The target was a putative thiol:disulfide oxidoreductase involved in cytochrome c-type biogenesis, from Methanosarcina, possibly a single domain of it.

Target sequence: MVEVTDLSQIDEALDKGPVVLKLGSKRCIPCQEQEEILTEILPIYQDKASIMLIDVNEYPEFASTFGVRVIPDTCVITVIEDGKYIYMRQDGTESSERANARFLGVVDKATLSETLGKAIEDRNHGE

Starting minibinder: NREREELERRLKELEKELEEFFSRRFDKNGFSDLNKERNKRIYASSIIEILRKGEGEEYVEDFEPFLPDDEREEFRRIVEKIKKVVKELAQ

All structures and outcomes here were computed, so every statement about binding is a prediction and none is a measurement.

The first round mutated the binder's asparagine 39 to phenylalanine, which scored below the starting design, the initial reference. In helix 2, Asn39 had rested against the target's Gly105 and Val106 and hydrogen-bonded to the Val106 backbone. The mutant could not be docked reliably, perhaps because the ring was too bulky and could not supply that bond.

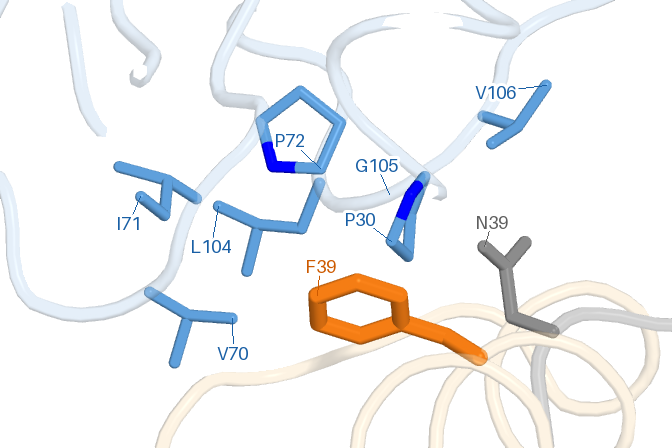
Asparagine 39 to phenylalanine near the target's Gly105 and Val106, with the old side chain gray, the new one orange and target residues blue. These views use one predicted model apiece and draw its polar contacts as dashes; the text counts only contacts that most of the models share.

Aspartate 62 to glycine, in helix 3, ranked level with the reference, which was kept. It removed a salt bridge to the target's Arg27 and a hydrogen bond to its Asn57. The binder's Glu58 also left Arg27, while its Phe63 gained contact with the target's Pro30, possibly compensating.

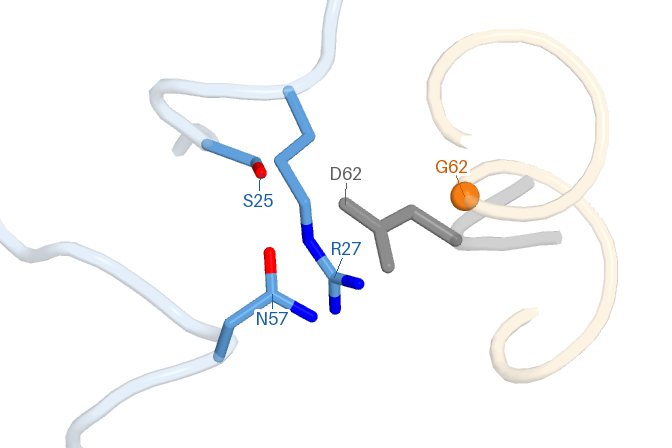
Aspartate 62 to glycine, with the target's Ser25, Arg27 and Asn57.

Tyrosine 43 to glutamate was a predicted loss. From helix 2, the tyrosine had lain against the target's Pro30 and Gly105 and hydrogen-bonded to its Ile71 backbone. With glutamate the binder's placement became uncertain, probably because a shorter, charged side chain suited this largely nonpolar surface poorly.

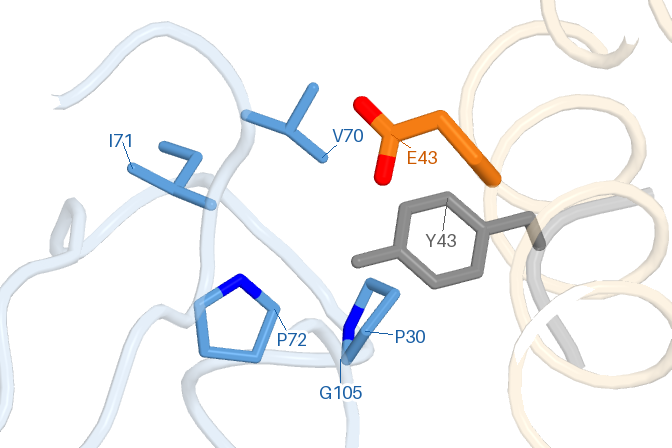
Tyrosine 43 to glutamate, with the target's Pro30, Ile71 and Gly105.

Next door, isoleucine 42 to aspartate also ranked worse. Ile42 had made hydrophobic contact with the target's Pro30 and Val106, and the mutant gave no trustworthy complex. A carboxylate would be costly to bury there and might be repelled by the target's nearby Glu33.

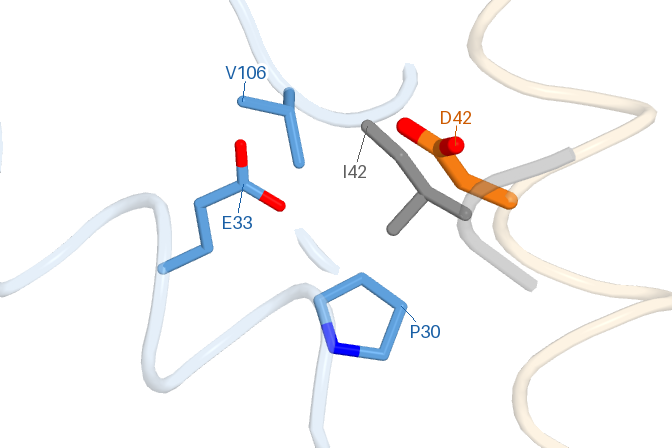
Isoleucine 42 to aspartate, with the target's Pro30, Glu33 and Val106.

Proline 65 to leucine brought a large predicted gain and became the reference. The proline had made no lasting contact, and leucine only grazed the target's Val56, Asn57 and Ile71. Elsewhere, the binder's Asn29 gained a hydrogen bond to the target's Arg69, and its Asp62 and Phe63 settled against the target's Arg27 and Pro30, respectively. Proline strains helices, so removing it may have let helix 3 sit better.

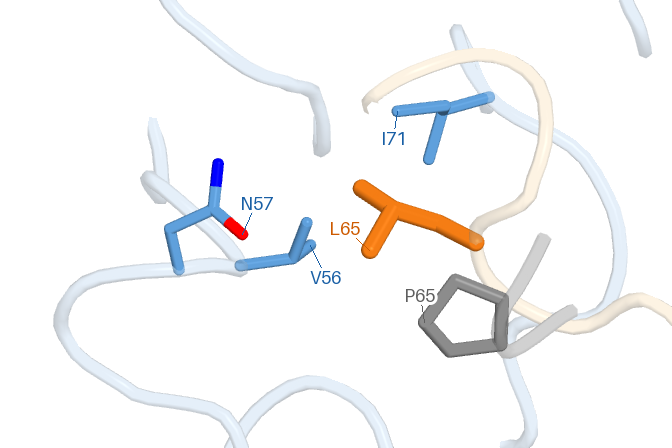
Proline 65 to leucine, with the target's Val56, Asn57 and Ile71.

In helix 1, arginine 25 to leucine scored below the new reference. A hydrogen bond to the backbone of the target's Arg69 gave way to nonpolar contact with its Val70. The binder's Tyr43 also reached Val70, but its Asn29 and Phe31 moved off it. The added packing apparently did not repay these losses.

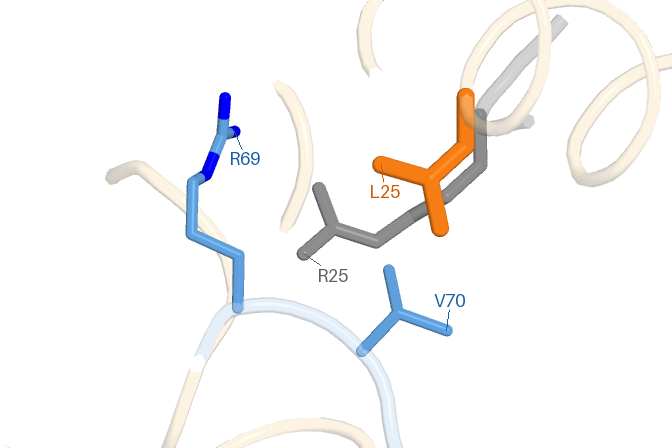
Arginine 25 to leucine, with the target's Arg69 and Val70.

Isoleucine 50 to alanine ranked far better and was carried forward alongside Leu65. This helix 2 position gave up its contact with the target's Ile29. The binder's Tyr43 and Tyr59 gained contact with the target's Val70 and Cys28, respectively, and its Asn29 shifted from Val70 to Arg69. Meanwhile, the binder's Ile42 left the target's Val106, and its Phe63 left Pro30. Trimming the side chain may have relieved crowding, though these mixed changes did not clearly explain so large a gain.

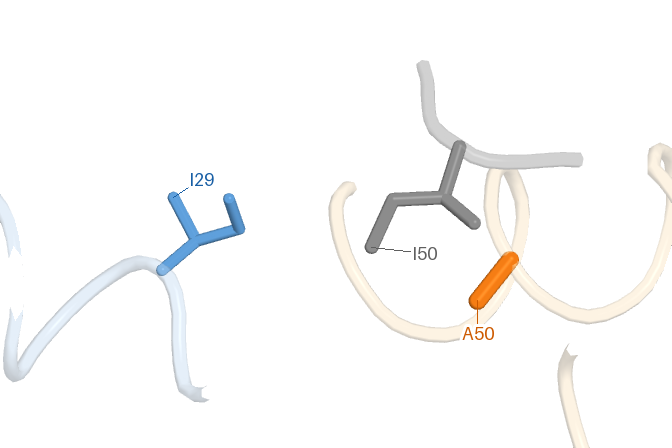
Isoleucine 50 to alanine, with the target's Ile29.

Glutamate 49 to leucine, also in helix 2, gave a predicted loss. Neither side chain engaged the target, so the effect was presumably indirect. The binder's Phe26 and Asn35 picked up the target's Gly105 and Asp108, respectively, but its Arg25 and Asn29 both let go of the target's Arg69.

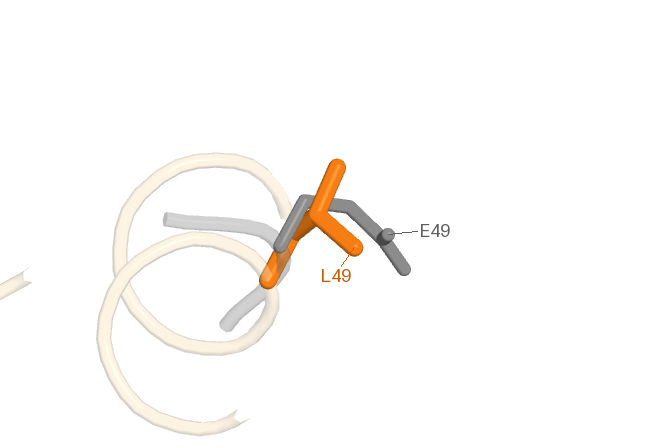
Glutamate 49 to leucine, with no target residue close enough to be drawn.

Asparagine 39 to glutamine ranked worse than the reference. The longer amide kept the backbone hydrogen bond and packing at the target's Val106 but no longer lay against its Gly105. This suggested that length mattered here as well as hydrogen bonding.

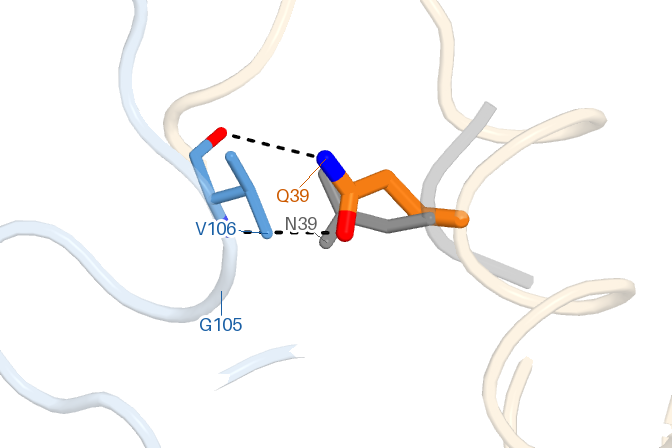
Asparagine 39 to glutamine, with the target's Gly105 and Val106.

Tyrosine 59 to aspartate, in helix 3, scored below the reference. The tyrosine had covered the target's Arg27, Cys28 and Ile29 and hydrogen-bonded to the Ile29 backbone. Aspartate reached only Arg27, forming a salt bridge. Among other shifts, the binder's Arg38 lost its salt bridge to the target's Glu33. The new charge pair seemed a poor exchange for the ring's broad coverage.

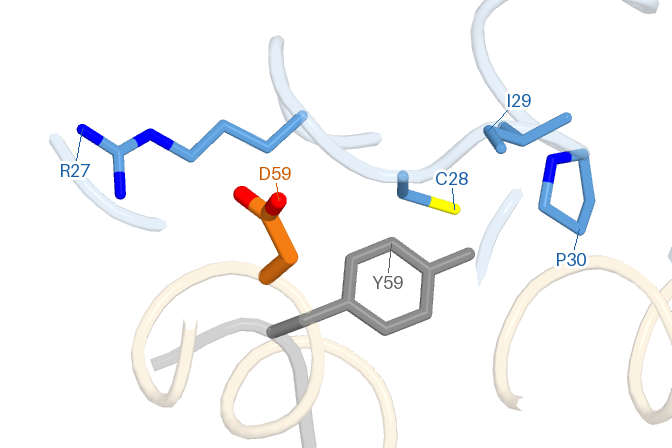
Tyrosine 59 to aspartate, with the target's Arg27, Cys28, Ile29 and Pro30.

Serine 23 to aspartate left the ranking essentially unchanged and was not adopted. Neither residue at this helix 1 position made sustained contact with the target.

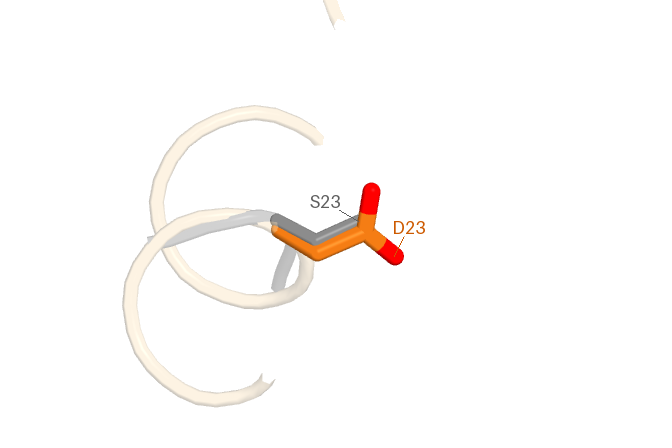
Serine 23 to aspartate, with no target residue within drawing range.

With asparagine 39 to leucine came a large predicted loss, and no dependable binding mode was found. Leucine resembles asparagine in shape but cannot make its side-chain hydrogen bond to the target's Val106 backbone. Together with phenylalanine and glutamine, it pointed to a need for a side chain both short and polar.

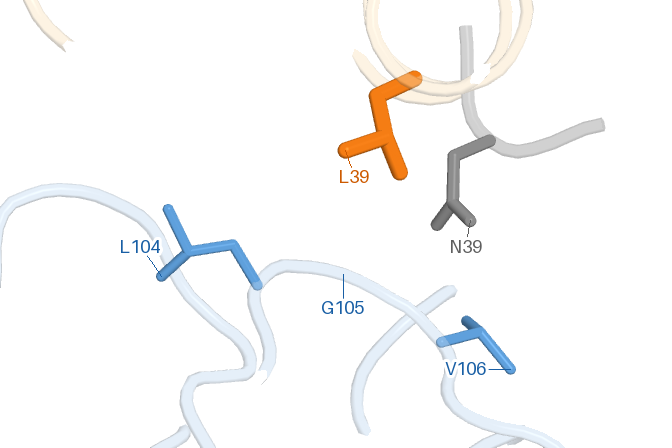
Asparagine 39 to leucine, with the target's Leu104, Gly105 and Val106.

Glutamate 58 to lysine scored about even with the reference, which stayed. The glutamate, in helix 3, had only brushed the target's Arg27, and the lysine hydrogen-bonded to it through its own backbone. Side-chain charge apparently mattered little here.

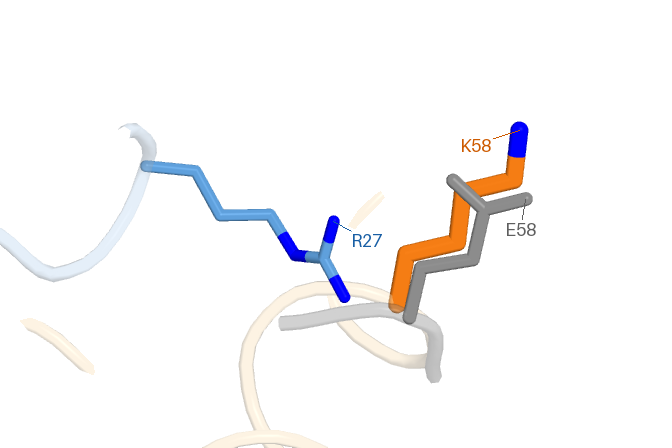
Glutamate 58 to lysine, with the target's Arg27.

Leucine 65 to glutamine scored above the reference and replaced it, with Ala50 retained. Where leucine had skimmed the target's Val56 and Asn57, glutamine hydrogen-bonded to Asn57. The binder's Phe63 gained contact with the target's Pro30 and Ile71, while its Phe66 left the target's Ala63. Glutamine probably kept the helical advantage over proline while better matching a polar neighbor.

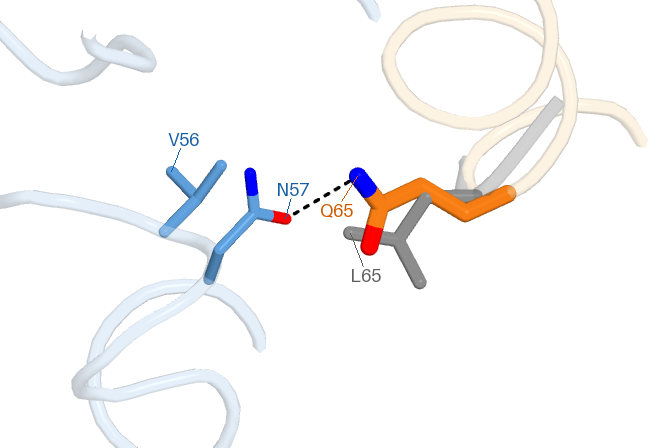
Leucine 65 to glutamine, with the target's Val56 and Asn57.

Phenylalanine 63 to tryptophan, in helix 3, ranked worse. Both rings contacted the target's Cys28, Pro30 and Ile71. The binder's Ile42 regained the target's Val106, but its Asp62 lost a hydrogen bond to the target's Ser25 and packing against Arg27. The larger ring may have nudged its neighbor out of place.

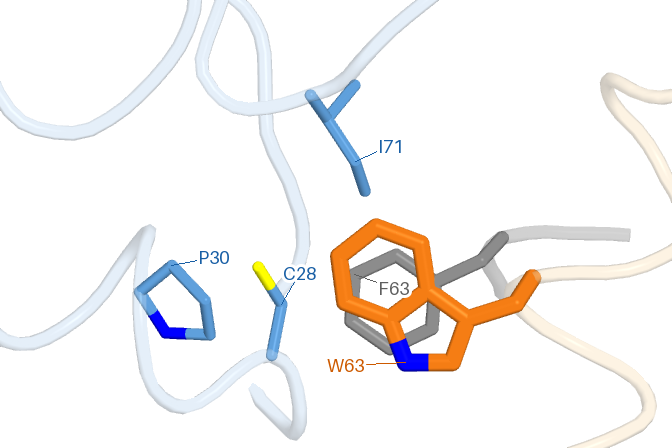
Phenylalanine 63 to tryptophan, with the target's Cys28, Pro30 and Ile71.

Tyrosine 59 to aspartate, repeated on the reference carrying Gln65, scored far below it. Again a salt bridge to the target's Arg27 came at the cost of contact with its Cys28 and Ile29, and the binder's Arg38 parted from the target's Glu33. This time the binder's Phe63 also lost the target's Ile71, which may have deepened the drop.

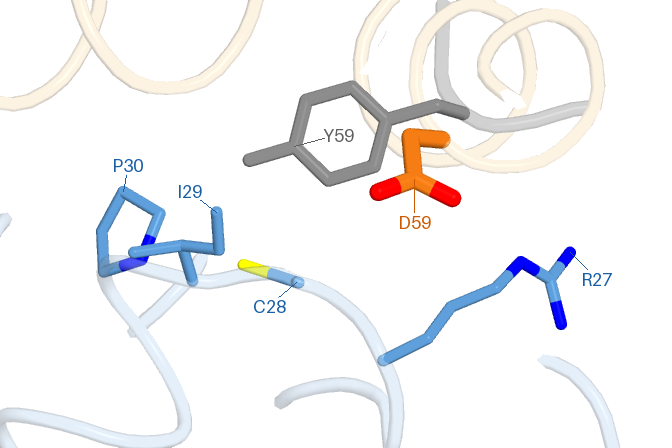
Tyrosine 59 to aspartate in the Gln65 design, with the target's Arg27, Cys28, Ile29 and Pro30.

Serine 46 to isoleucine ranked far worse. The small helix 2 serine had fitted against the target's Ile29, whereas the mutant's docking was unreliable. A branched side chain probably lacked room there, even beside a hydrophobic partner.

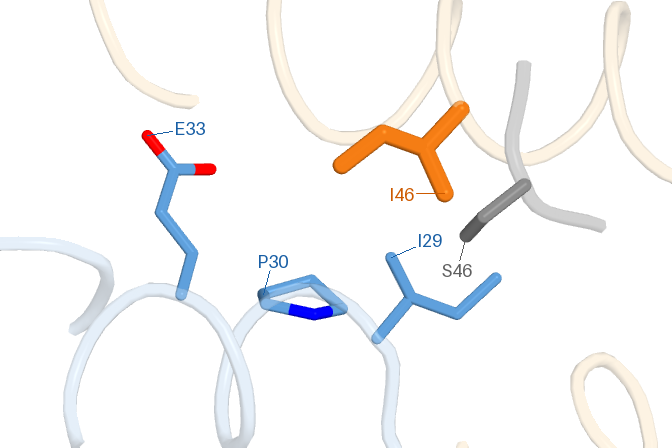
Serine 46 to isoleucine, with the target's Ile29, Pro30 and Glu33.

Phenylalanine 63 to tyrosine made no clear predicted difference and was not kept. The ring still met the target's Cys28 and Ile71 but no longer its Pro30, and the hydroxyl gained no hydrogen bond to the target.

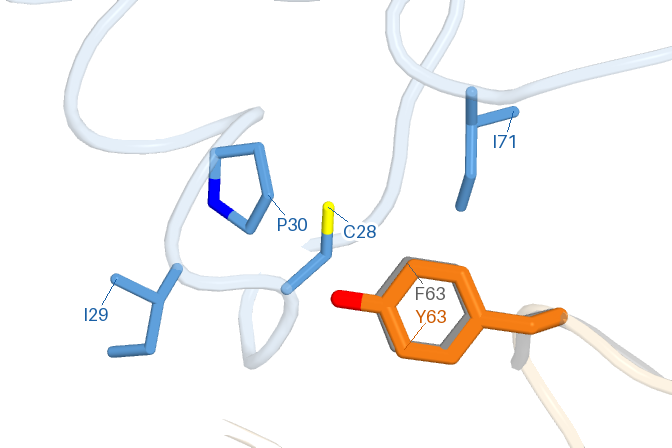
Phenylalanine 63 to tyrosine, with the target's Cys28, Ile29, Pro30 and Ile71.

The best design combined isoleucine 50 to alanine with proline 65 to glutamine, the latter reached by way of leucine. It ranked far better than the start, and its interface was predicted with confidence.

Final minibinder: NREREELERRLKELEKELEEFFSRRFDKNGFSDLNKERNKRIYASSIIEALRKGEGEEYVEDFEQFLPDDEREEFRRIVEKIKKVVKELAQ

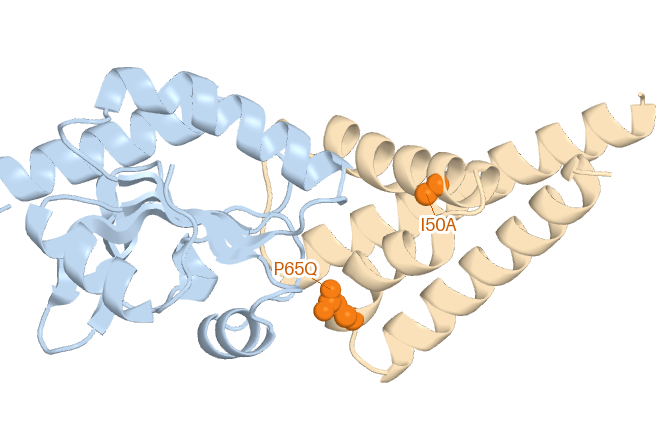
The final complex, with the target pale blue, the binder pale orange and side chains that differ from the start as orange spheres.

The predictions favored a binder that covered the target's Cys28, Ile29, Pro30 and Ile71 with aromatic and hydrophobic side chains: Ile42, Tyr43, Tyr59 and phenylalanine or tyrosine at 63. The binder's Phe66, never varied, extended this packing toward the target's Val56 and Val68. Hydrogen bonds to the target's backbone also appeared important, running from the binder's Arg25 to Arg69, Asn39 to Val106, Tyr43 to Ile71 and Tyr59 to Ile29. Small residues were preferred at binder positions 46 and 50, near the target's Ile29, and a helix-compatible polar residue at 65, facing its Asn57.

The predictions disfavored acidic residues at binder positions 42, 43 and 59, longer or nonpolar replacements for Asn39, leucine at 25 or 49, isoleucine at 46, tryptophan at 63 and proline at 65. The changes tried at 23, 58 and 62 were tolerated, suggesting that charge pairing with the target's Arg27 counted for less than close fit and backbone hydrogen bonds.